Substitutions in a minibinder against a pyridoxamine 5'-phosphate oxidase domain

The starting design was a 68-residue helical minibinder, set against a pyridoxamine 5'-phosphate oxidase N-terminal domain-containing protein from Spirochaetota. All structures and outcomes described here came from model predictions, and none from experiment.

Target sequence: MDKYAVLNEVRSLIDEVKFGVLATVDADGYPHQRWMSPVLLPRFPGSLFCVTSEKFGKIAQLEKNPQVSWIFQSMGLDRVATVQGRVEIVRDPMLAAEVQEAIGPRLRVFWKYAEDPSKLVVLETTIEEYQFFAPLKSINEYVKAKAVSYES

Starting design: NALQLHLEIFDLAESEEAQDVLFTDAEARDIYKRAYISLEDPDSPAPTYEELRRLRDMLREAIRRAQQ

The predicted pose of the binder on its target:
């Protein structure tokens, strides 16, 4: 499979299941995990977006350790996708509105009643490596997206 | 089974009928808020299984009535 075909399978699974697990690392090197509802935006094909509150502990973790992993699984566990990348915390209300619209009403109902909208931030995961695993179809594909290398 | 209830509740909230319940019923709204926050923040108190079941049933009923 070429990397575009593998990414399409990962995208399809994310759109199907709507929730995945985001793993972050704290200052002591311990992993932390939680459910998140990310989306892909067509104009940013190499990135995965979700929204969250500045108040949650993952924000401090990401500010210190931006490398992350995601896992997504179908309900029957017959398809699994993983994504490795780096998270940038984006404080842009226009992007936040775009991401919220793409995620859909389940998130907008929450934010309407619960939180100060000024605390809302976007997590943009730039995808560096992804895997699609469907063993019943004999698919196990790992792809390293070419890292943006700039003087390093 | 509690994970199944969470996922179903969030899926049901895609409908306008379910959203009307969340907009008008403060208990439903509180359960929904805690369900969502506890996914992103493990230290936040989650709804009980009974609370989740009650919310799921309220949302299902609202959707069912609109189909009649």
């Amino acid at each position: 499979m070429d990397k575009y075909a593998v990414l399409n399978e990962v995208r399809s699974l994310i759109d199907e299941v709507k929730f995945g697990v985001l793993a972050t690392v704290d200052a002591d090197g311990y992993p932390h995990q939680r459910w998140m509802s990310p989306v892909l935006l067509p104009r940013f094909p190499g990135s995965l977006f979700c929204v969250t509150s500045e108040k949650f502990g993952k924000i401090a973790q990401l500010e210190k350790n931006p490398q992350v992993s995601w896992i997504f699984q179908s309900m029957g566990l017959d398809r699994v996708a993983t994504v490795q990348g780096r998270v940038e915390i984006v404080r842009d209300p226009m992007l936040a509105a775009e991401v919220q619209e793409a995620i859909g009403p389940r998130l907008r109902v929450f934010w309407k009643y619960a939180e100060d909208p000024s605390k809302l931030v976007v997590l943009e995961t730039t995808i560096e490596e992804y895997q699609f695993f469907a063993p019943l179809k004999s698919i196990n594909e790992y792809v390293k997206a070419k890292a943006v290398s700039y003087e390093s | 089974n509690a994970l199944q209830l969470h996922l179903e509740i969030f899926d049901l909230a895609e409908s306008e009928e379910a959203q009307d319940v969340l907009f008008t019923d403060a208990e439903a709204r509180d359960i929904y808020k805690r369900a969502y926050i506890s996914l992103e923040d493990p230290d936040s108190p989650a709804p009980t299984y009974e609370e989740l079941r009650r919310l799921r049933d309220m949302l299902r009923e609202a959707i069912r009535r609109a189909q009649q």

The binder met the target with three helices. On helix 1, L3, L7 and F10 lay against target W35 and F19, and E14 formed a salt bridge with target R106. Helix 2 placed Q19, L22 and F23 along target P105, V109 and Y113. Helix 3 ran from target Y113 past F110 to F56, and near its end L39 made a backbone hydrogen bond with the target strand at W35. Next to it, binder E40 touched target M36, hydrogen-bonded to T52 and paired with K58.

Each step altered the parent sequence, meaning the best design up to that point, and was judged against it.

1. With I37M and E40W together, the binder was far less likely to bind, by the model. In the parent, I37 rested on target F56 and F110, while E40 engaged target T52 and K58. The variant could not be placed reliably, so its contacts are unknown. Tryptophan is bulky and cannot form a salt bridge, which may have mattered, but the effects of the two substitutions could not be separated.

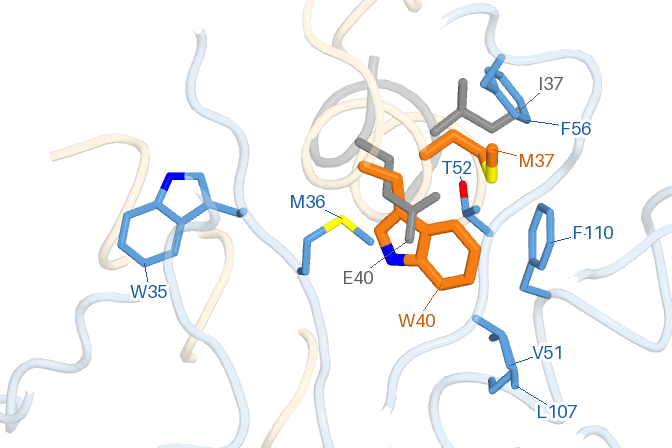
Binder I37M and E40W near target M36, T52, F56 and F110, with old side chains in gray, new ones in orange and target residues in blue. Each close-up shows one of several predicted models, with close polar atoms joined by dashes; some don't hold up in repeat predictions, and the text doesn't count them.

2. E40G was predicted to bind more weakly. Again the model settled on no dependable pose. Glycine has no side chain to reach target M36, T52 or K58, and it tends to destabilize helices, so either effect could have contributed.

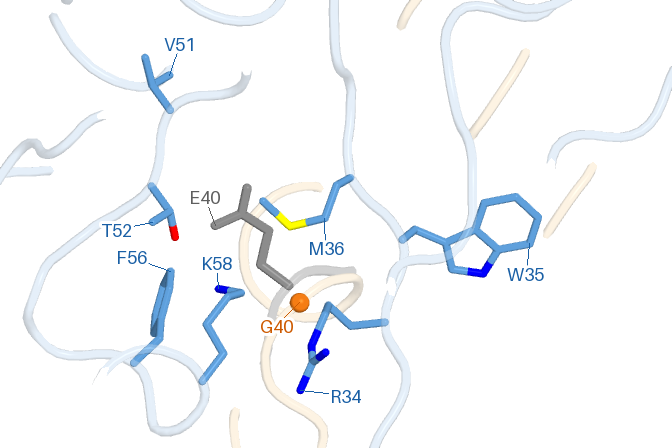
Binder E40G, laid onto the parent's pose, near target M36, T52 and K58.

3. N1S was predicted to boost binding greatly. Neither asparagine nor serine at the binder's N-terminus held a lasting contact with the target, so there was no direct explanation. Elsewhere, binder E16 gained a salt bridge with target R108, Q19 a hydrogen bond to the backbone of target P105, and K33 a contact with target V109. Binder F10 left target R106, and K33 left target A114. The effect may have come through a small shift in pose. This variant became the parent sequence.

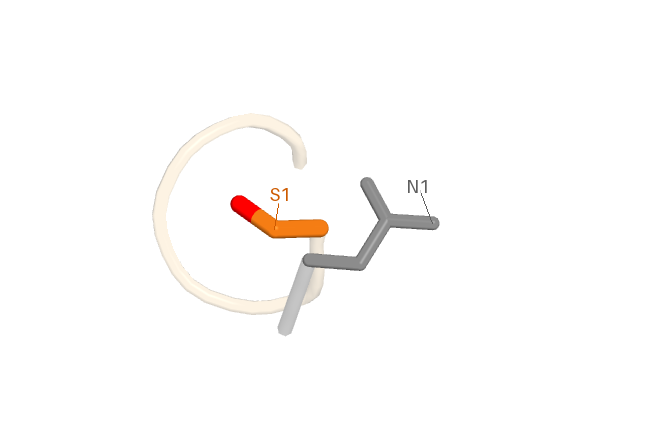
Binder N1S, with no target residue near enough to be drawn.

4. Predicted affinity increased with K33M and I37E. Binder K33 had touched target V109 and F110 and hydrogen-bonded to the backbone of Y113, whereas methionine lay against F110 and Y113. At position 37, glutamate gave up isoleucine's contact with target F110, stayed on F56 and formed a salt bridge with K55. Binder R29 also reached target V109. A nonpolar chain among aromatic rings and an acid beside a lysine are both plausible matches, though this step could not divide the credit. Both substitutions joined N1S in the parent sequence.

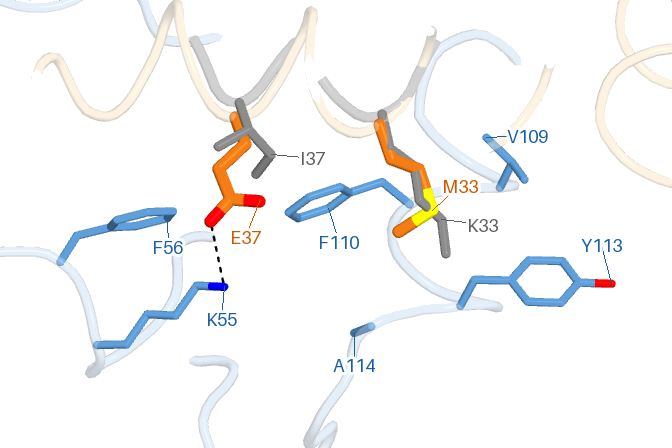
Binder K33M and I37E with target K55, F56, V109, F110 and Y113.

5. E14Y was predicted to be severely damaging. The glutamate on helix 1 had formed a salt bridge with target R106. Tyrosine still hydrogen-bonded to that arginine and spread onto target K18 and P105, but it carried no charge. The wider contact apparently did not repay the lost ion pair.

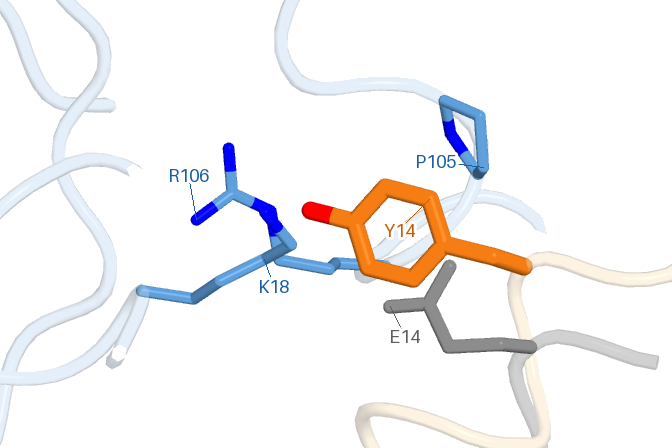
Binder E14Y with target K18, P105 and R106.

6. The pair E16D and E40Q was predicted to bind much more weakly. The shorter aspartate on helix 2 no longer reached target R108. Glutamine at position 40 stayed against target M36, T52 and F56, kept the hydrogen bond to T52 and added backbone-mediated ones with V51 and K58, but the salt bridge to K58 was gone. Each substitution broke a charge pair, so neither could be singled out here.

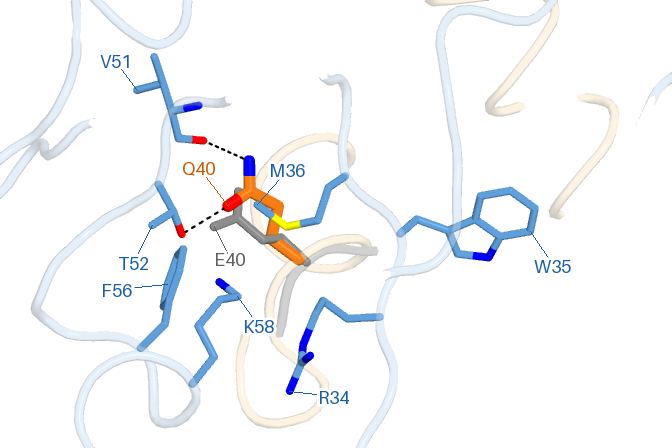
Binder E40Q with target M36, V51, T52, F56 and K58.

7. R29A diminished predicted binding. This helix 3 arginine had lain across target V109 and Y113. Alanine reached only Y113, and binder F23 lost its own contact with that tyrosine. The long aliphatic stem of arginine probably served as packing material that a methyl group could not replace.

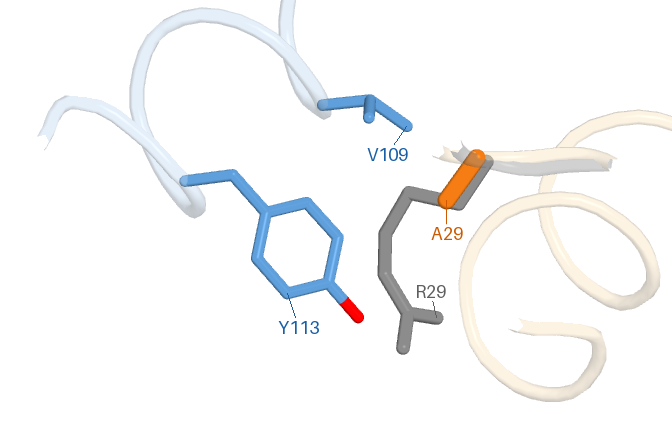
Binder R29A with target V109 and Y113.

8. Predicted affinity fell sharply with L22Y. Tyrosine on helix 2 touched target V109, as leucine had, but its neighbours were disturbed. Binder F23 and R29 came away from V109, and Q19 from target P105, although E37 gained target F110. The larger ring may have pushed the surrounding side chains off the target helix.

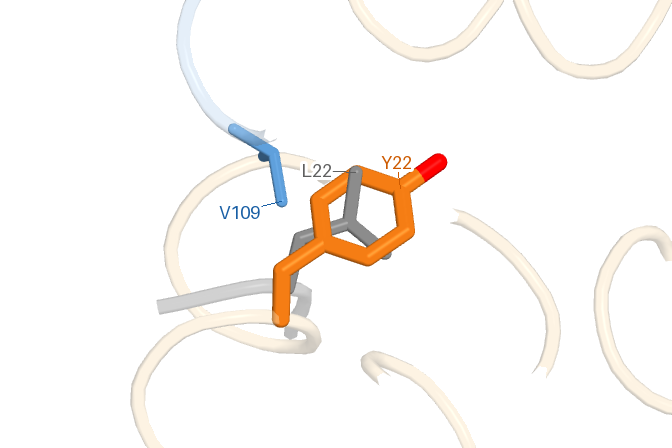
Binder L22Y with target V109.

9. Y36F left the design less likely to bind, by the model. The helix 3 tyrosine had contacted target F19, L107 and F110, and phenylalanine kept L107 and F110 but missed F19. No hydrogen bond to the target had been seen for the hydroxyl, so it may have helped by extending the ring's reach.

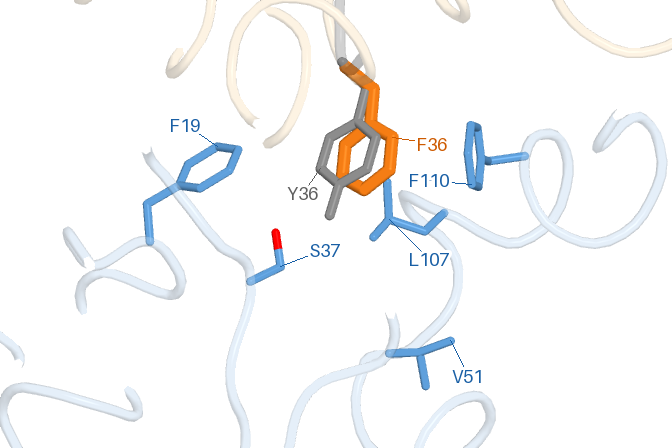
Binder Y36F with target F19, S37, L107 and F110.

10. E14L was predicted to be damaging. Leucine only grazed target P105 and R106, where glutamate had lain against R106 and paired with its charge. A nonpolar side chain seemed to have little to offer this basic patch.

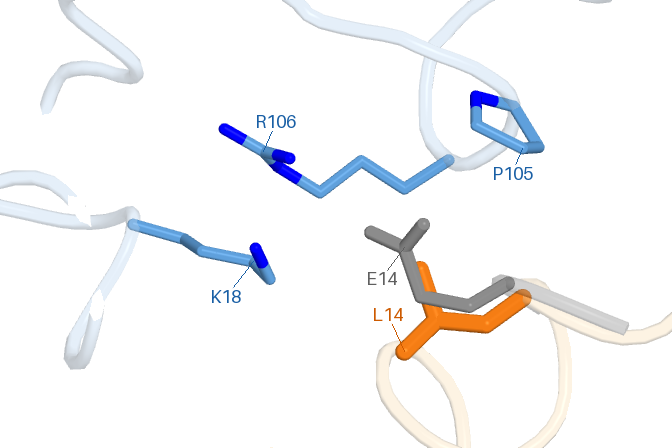
Binder E14L with target K18, P105 and R106.

11. Together, L22D and F23E were predicted to weaken binding. Aspartate stayed near target V109, formed salt bridges with R108 and K112, and hydrogen-bonded to Y113. Glutamate also paired with target K112, but phenylalanine's broad cover of R108, V109, K112 and Y113 disappeared. Among other shifts, binder R29 left target V109 and Y36 left target F19. New salt bridges thus did not guarantee a gain, perhaps because exposed ion pairs compete with water and were bought here with hydrophobic packing.

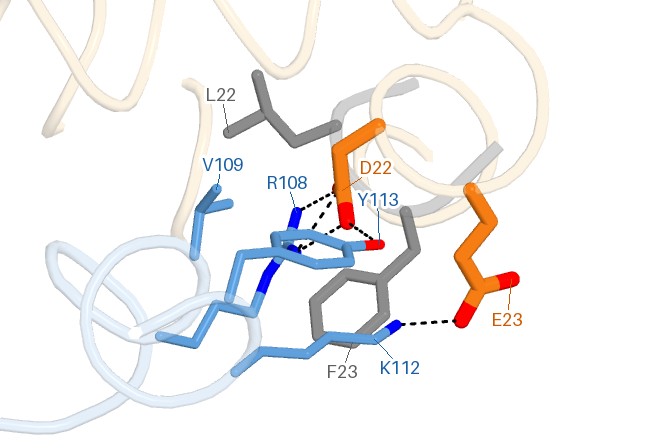
Binder L22D and F23E with target R108, V109, K112 and Y113.

12. With E40K, predicted affinity decreased steeply. Lysine touched only target M36, losing glutamate's hold on T52, F56 and K58. Binder E37, a helical turn away, also let go of target K55 and F56. A positive charge facing the target's lysines probably repelled this end of helix 3.

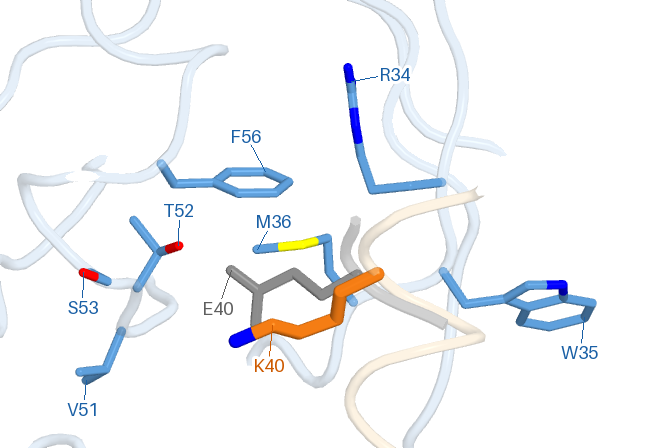
Binder E40K with target M36, T52, S53 and F56.

13. E37Q was predicted to diminish binding. Glutamine remained on target F56 but lacked the salt bridge to K55. Because the amide is nearly the same size as the acid, this comparison suggested that the charge introduced in step 4 was useful in its own right.

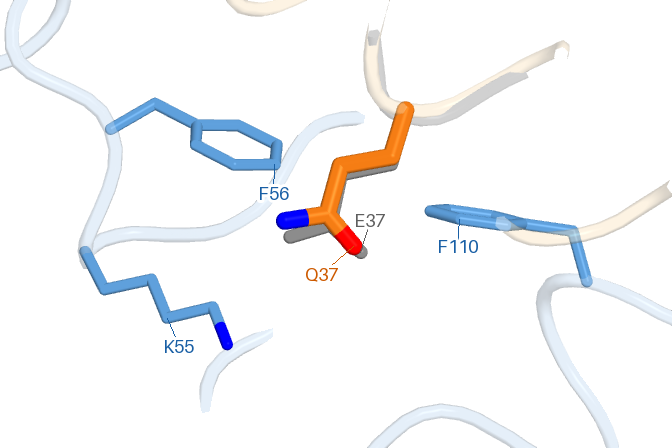
Binder E37Q with target K55, F56 and F110.

14. By the model, E40T made binding far less likely. Threonine retained only the contact with target M36. Binder E37 moved from target K55 and F56 to F110, and R29 lost target V109. A short, branched, neutral side chain apparently could not span the distance to target T52 and K58.

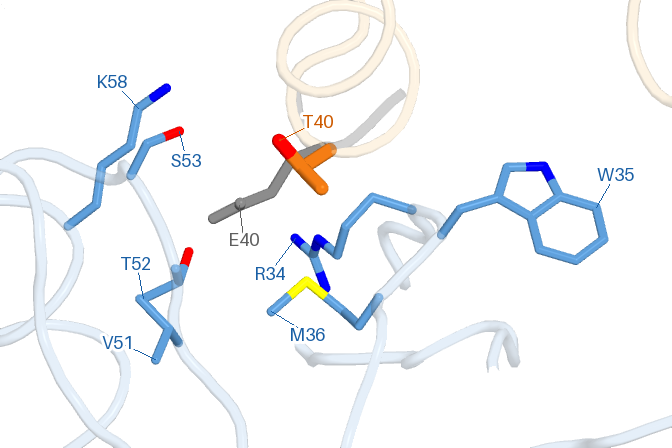
Binder E40T with target M36, T52, S53 and K58.

15. E14D with E16P probably lowered predicted affinity, though this result was uncertain. Aspartate still touched target R106, but it hydrogen-bonded to the backbone instead of forming glutamate's salt bridge. Proline lost the pairing with target R108. Side-chain length may matter as well as charge at position 14, but the accompanying proline prevented a clean reading.

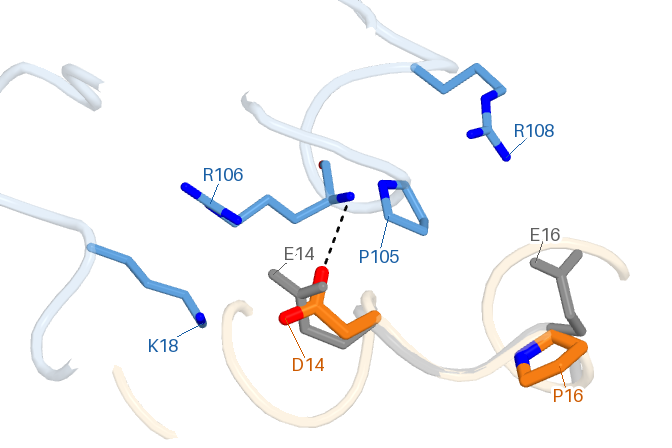
Binder E14D and E16P with target K18, P105, R106 and R108.

16. E40Q alone was predicted to bind more weakly. Glutamine kept much of glutamate's packing and hydrogen-bonded to target T52, K58 and the backbone of V51, yet it could not form the salt bridge. Binder Y36 also lost target F19, while E37 gained target F110. Hydrogen bonds seemed an incomplete replacement for the charge. The penalty was smaller than in step 6, implying that E16D had added to the loss there.

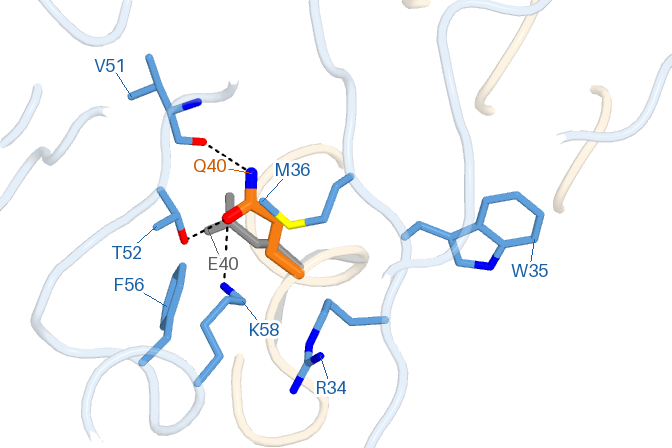
Binder E40Q with target M36, V51, T52, F56 and K58.

17. E14W was predicted to diminish binding greatly. The indole spread over target K18, G104, P105 and R106, and new hydrogen bonds appeared from binder Y36 to target S37 and from the E40 backbone to target K58. The salt bridge with target R106 was lost, however. Tryptophan and tyrosine both carried a larger penalty than leucine, which suggested that bulk added a cost beyond the missing charge.

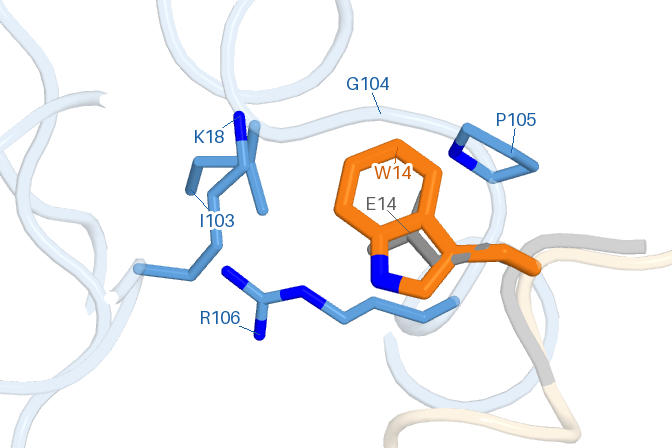
Binder E14W with target K18, G104, P105 and R106.

18. L7F was predicted to be advantageous. In the parent, this helix 1 leucine only brushed target F19, whereas phenylalanine sat against both F19 and W35. Binder Q19 lost its contact with target P105, but the ring probably compensated by filling a loosely packed space beside the target's aromatic residues. L7F was added to the parent sequence.

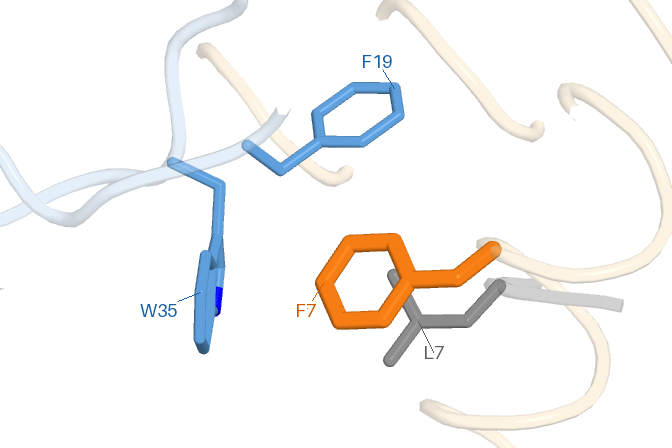
Binder L7F with target F19 and W35.

19. Combining A13D and E14Y made the design much less likely to bind, by the model. Alanine had rested on target R106, while aspartate made only glancing contact with it and P105. Tyrosine again covered target K18, P105 and R106, with a hydrogen bond in place of the salt bridge. Binder F10 lost target L107, and Y32 lost its packing and hydrogen bond with target F110. An acid next door did not rescue E14Y, although its own effect was not isolated.

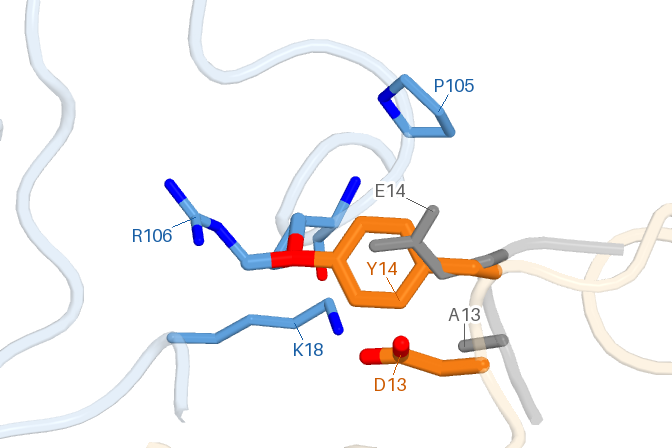
Binder A13D and E14Y with target K18, P105 and R106.

The best design overall came from step 18 and carried N1S, L7F, K33M and I37E. It was predicted to bind much more tightly than the starting design, and its interface was modelled with confidence.

Final design: SALQLHFEIFDLAESEEAQDVLFTDAEARDIYMRAYESLEDPDSPAPTYEELRRLRDMLREAIRRAQQ

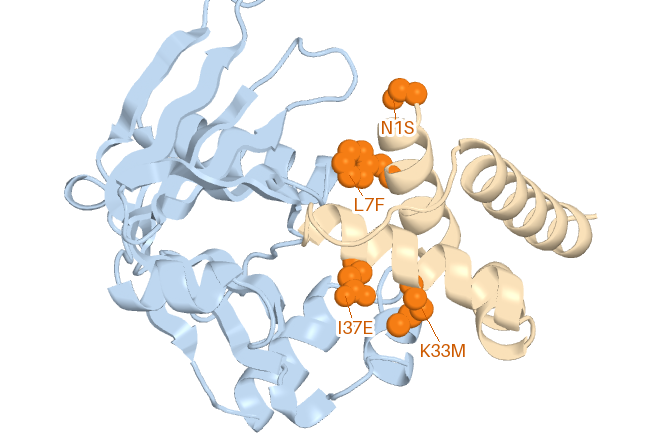
The whole final complex, with the target in pale blue, the binder in pale orange and side chains that differ from the start as orange spheres.

For this target, the predictions favored a hydrophobic centre bordered by well-placed acids. Glutamate was preferred at binder position 40, facing target T52 and K58, at position 14, facing R106, and at position 37, facing K55. More tentatively, E16 near target R108 was worth keeping, although its salt bridge was absent from the final model.

In the centre, the model favored phenylalanine at binder position 7 against target F19 and W35, and tyrosine at 36 against target F19, L107 and F110. Binder L22, F23, the long R29 and M33 covered target V109, F110 and Y113, though F23 and M33 were only tested in paired substitutions. Binder Y32 and L39 supplied hydrogen bonds to the target backbone and were never varied. Serine was preferred at position 1, for reasons the contacts left unclear.

The predictions argued against neutralizing the glutamates at 14, 37 and 40, reversing the charge at 40, placing large rings at 14 or 22, trimming R29 or Y36, and exchanging the hydrophobic pair on helix 2 for acids. Added bulk was favored where it appeared to fill a gap without costing a salt bridge.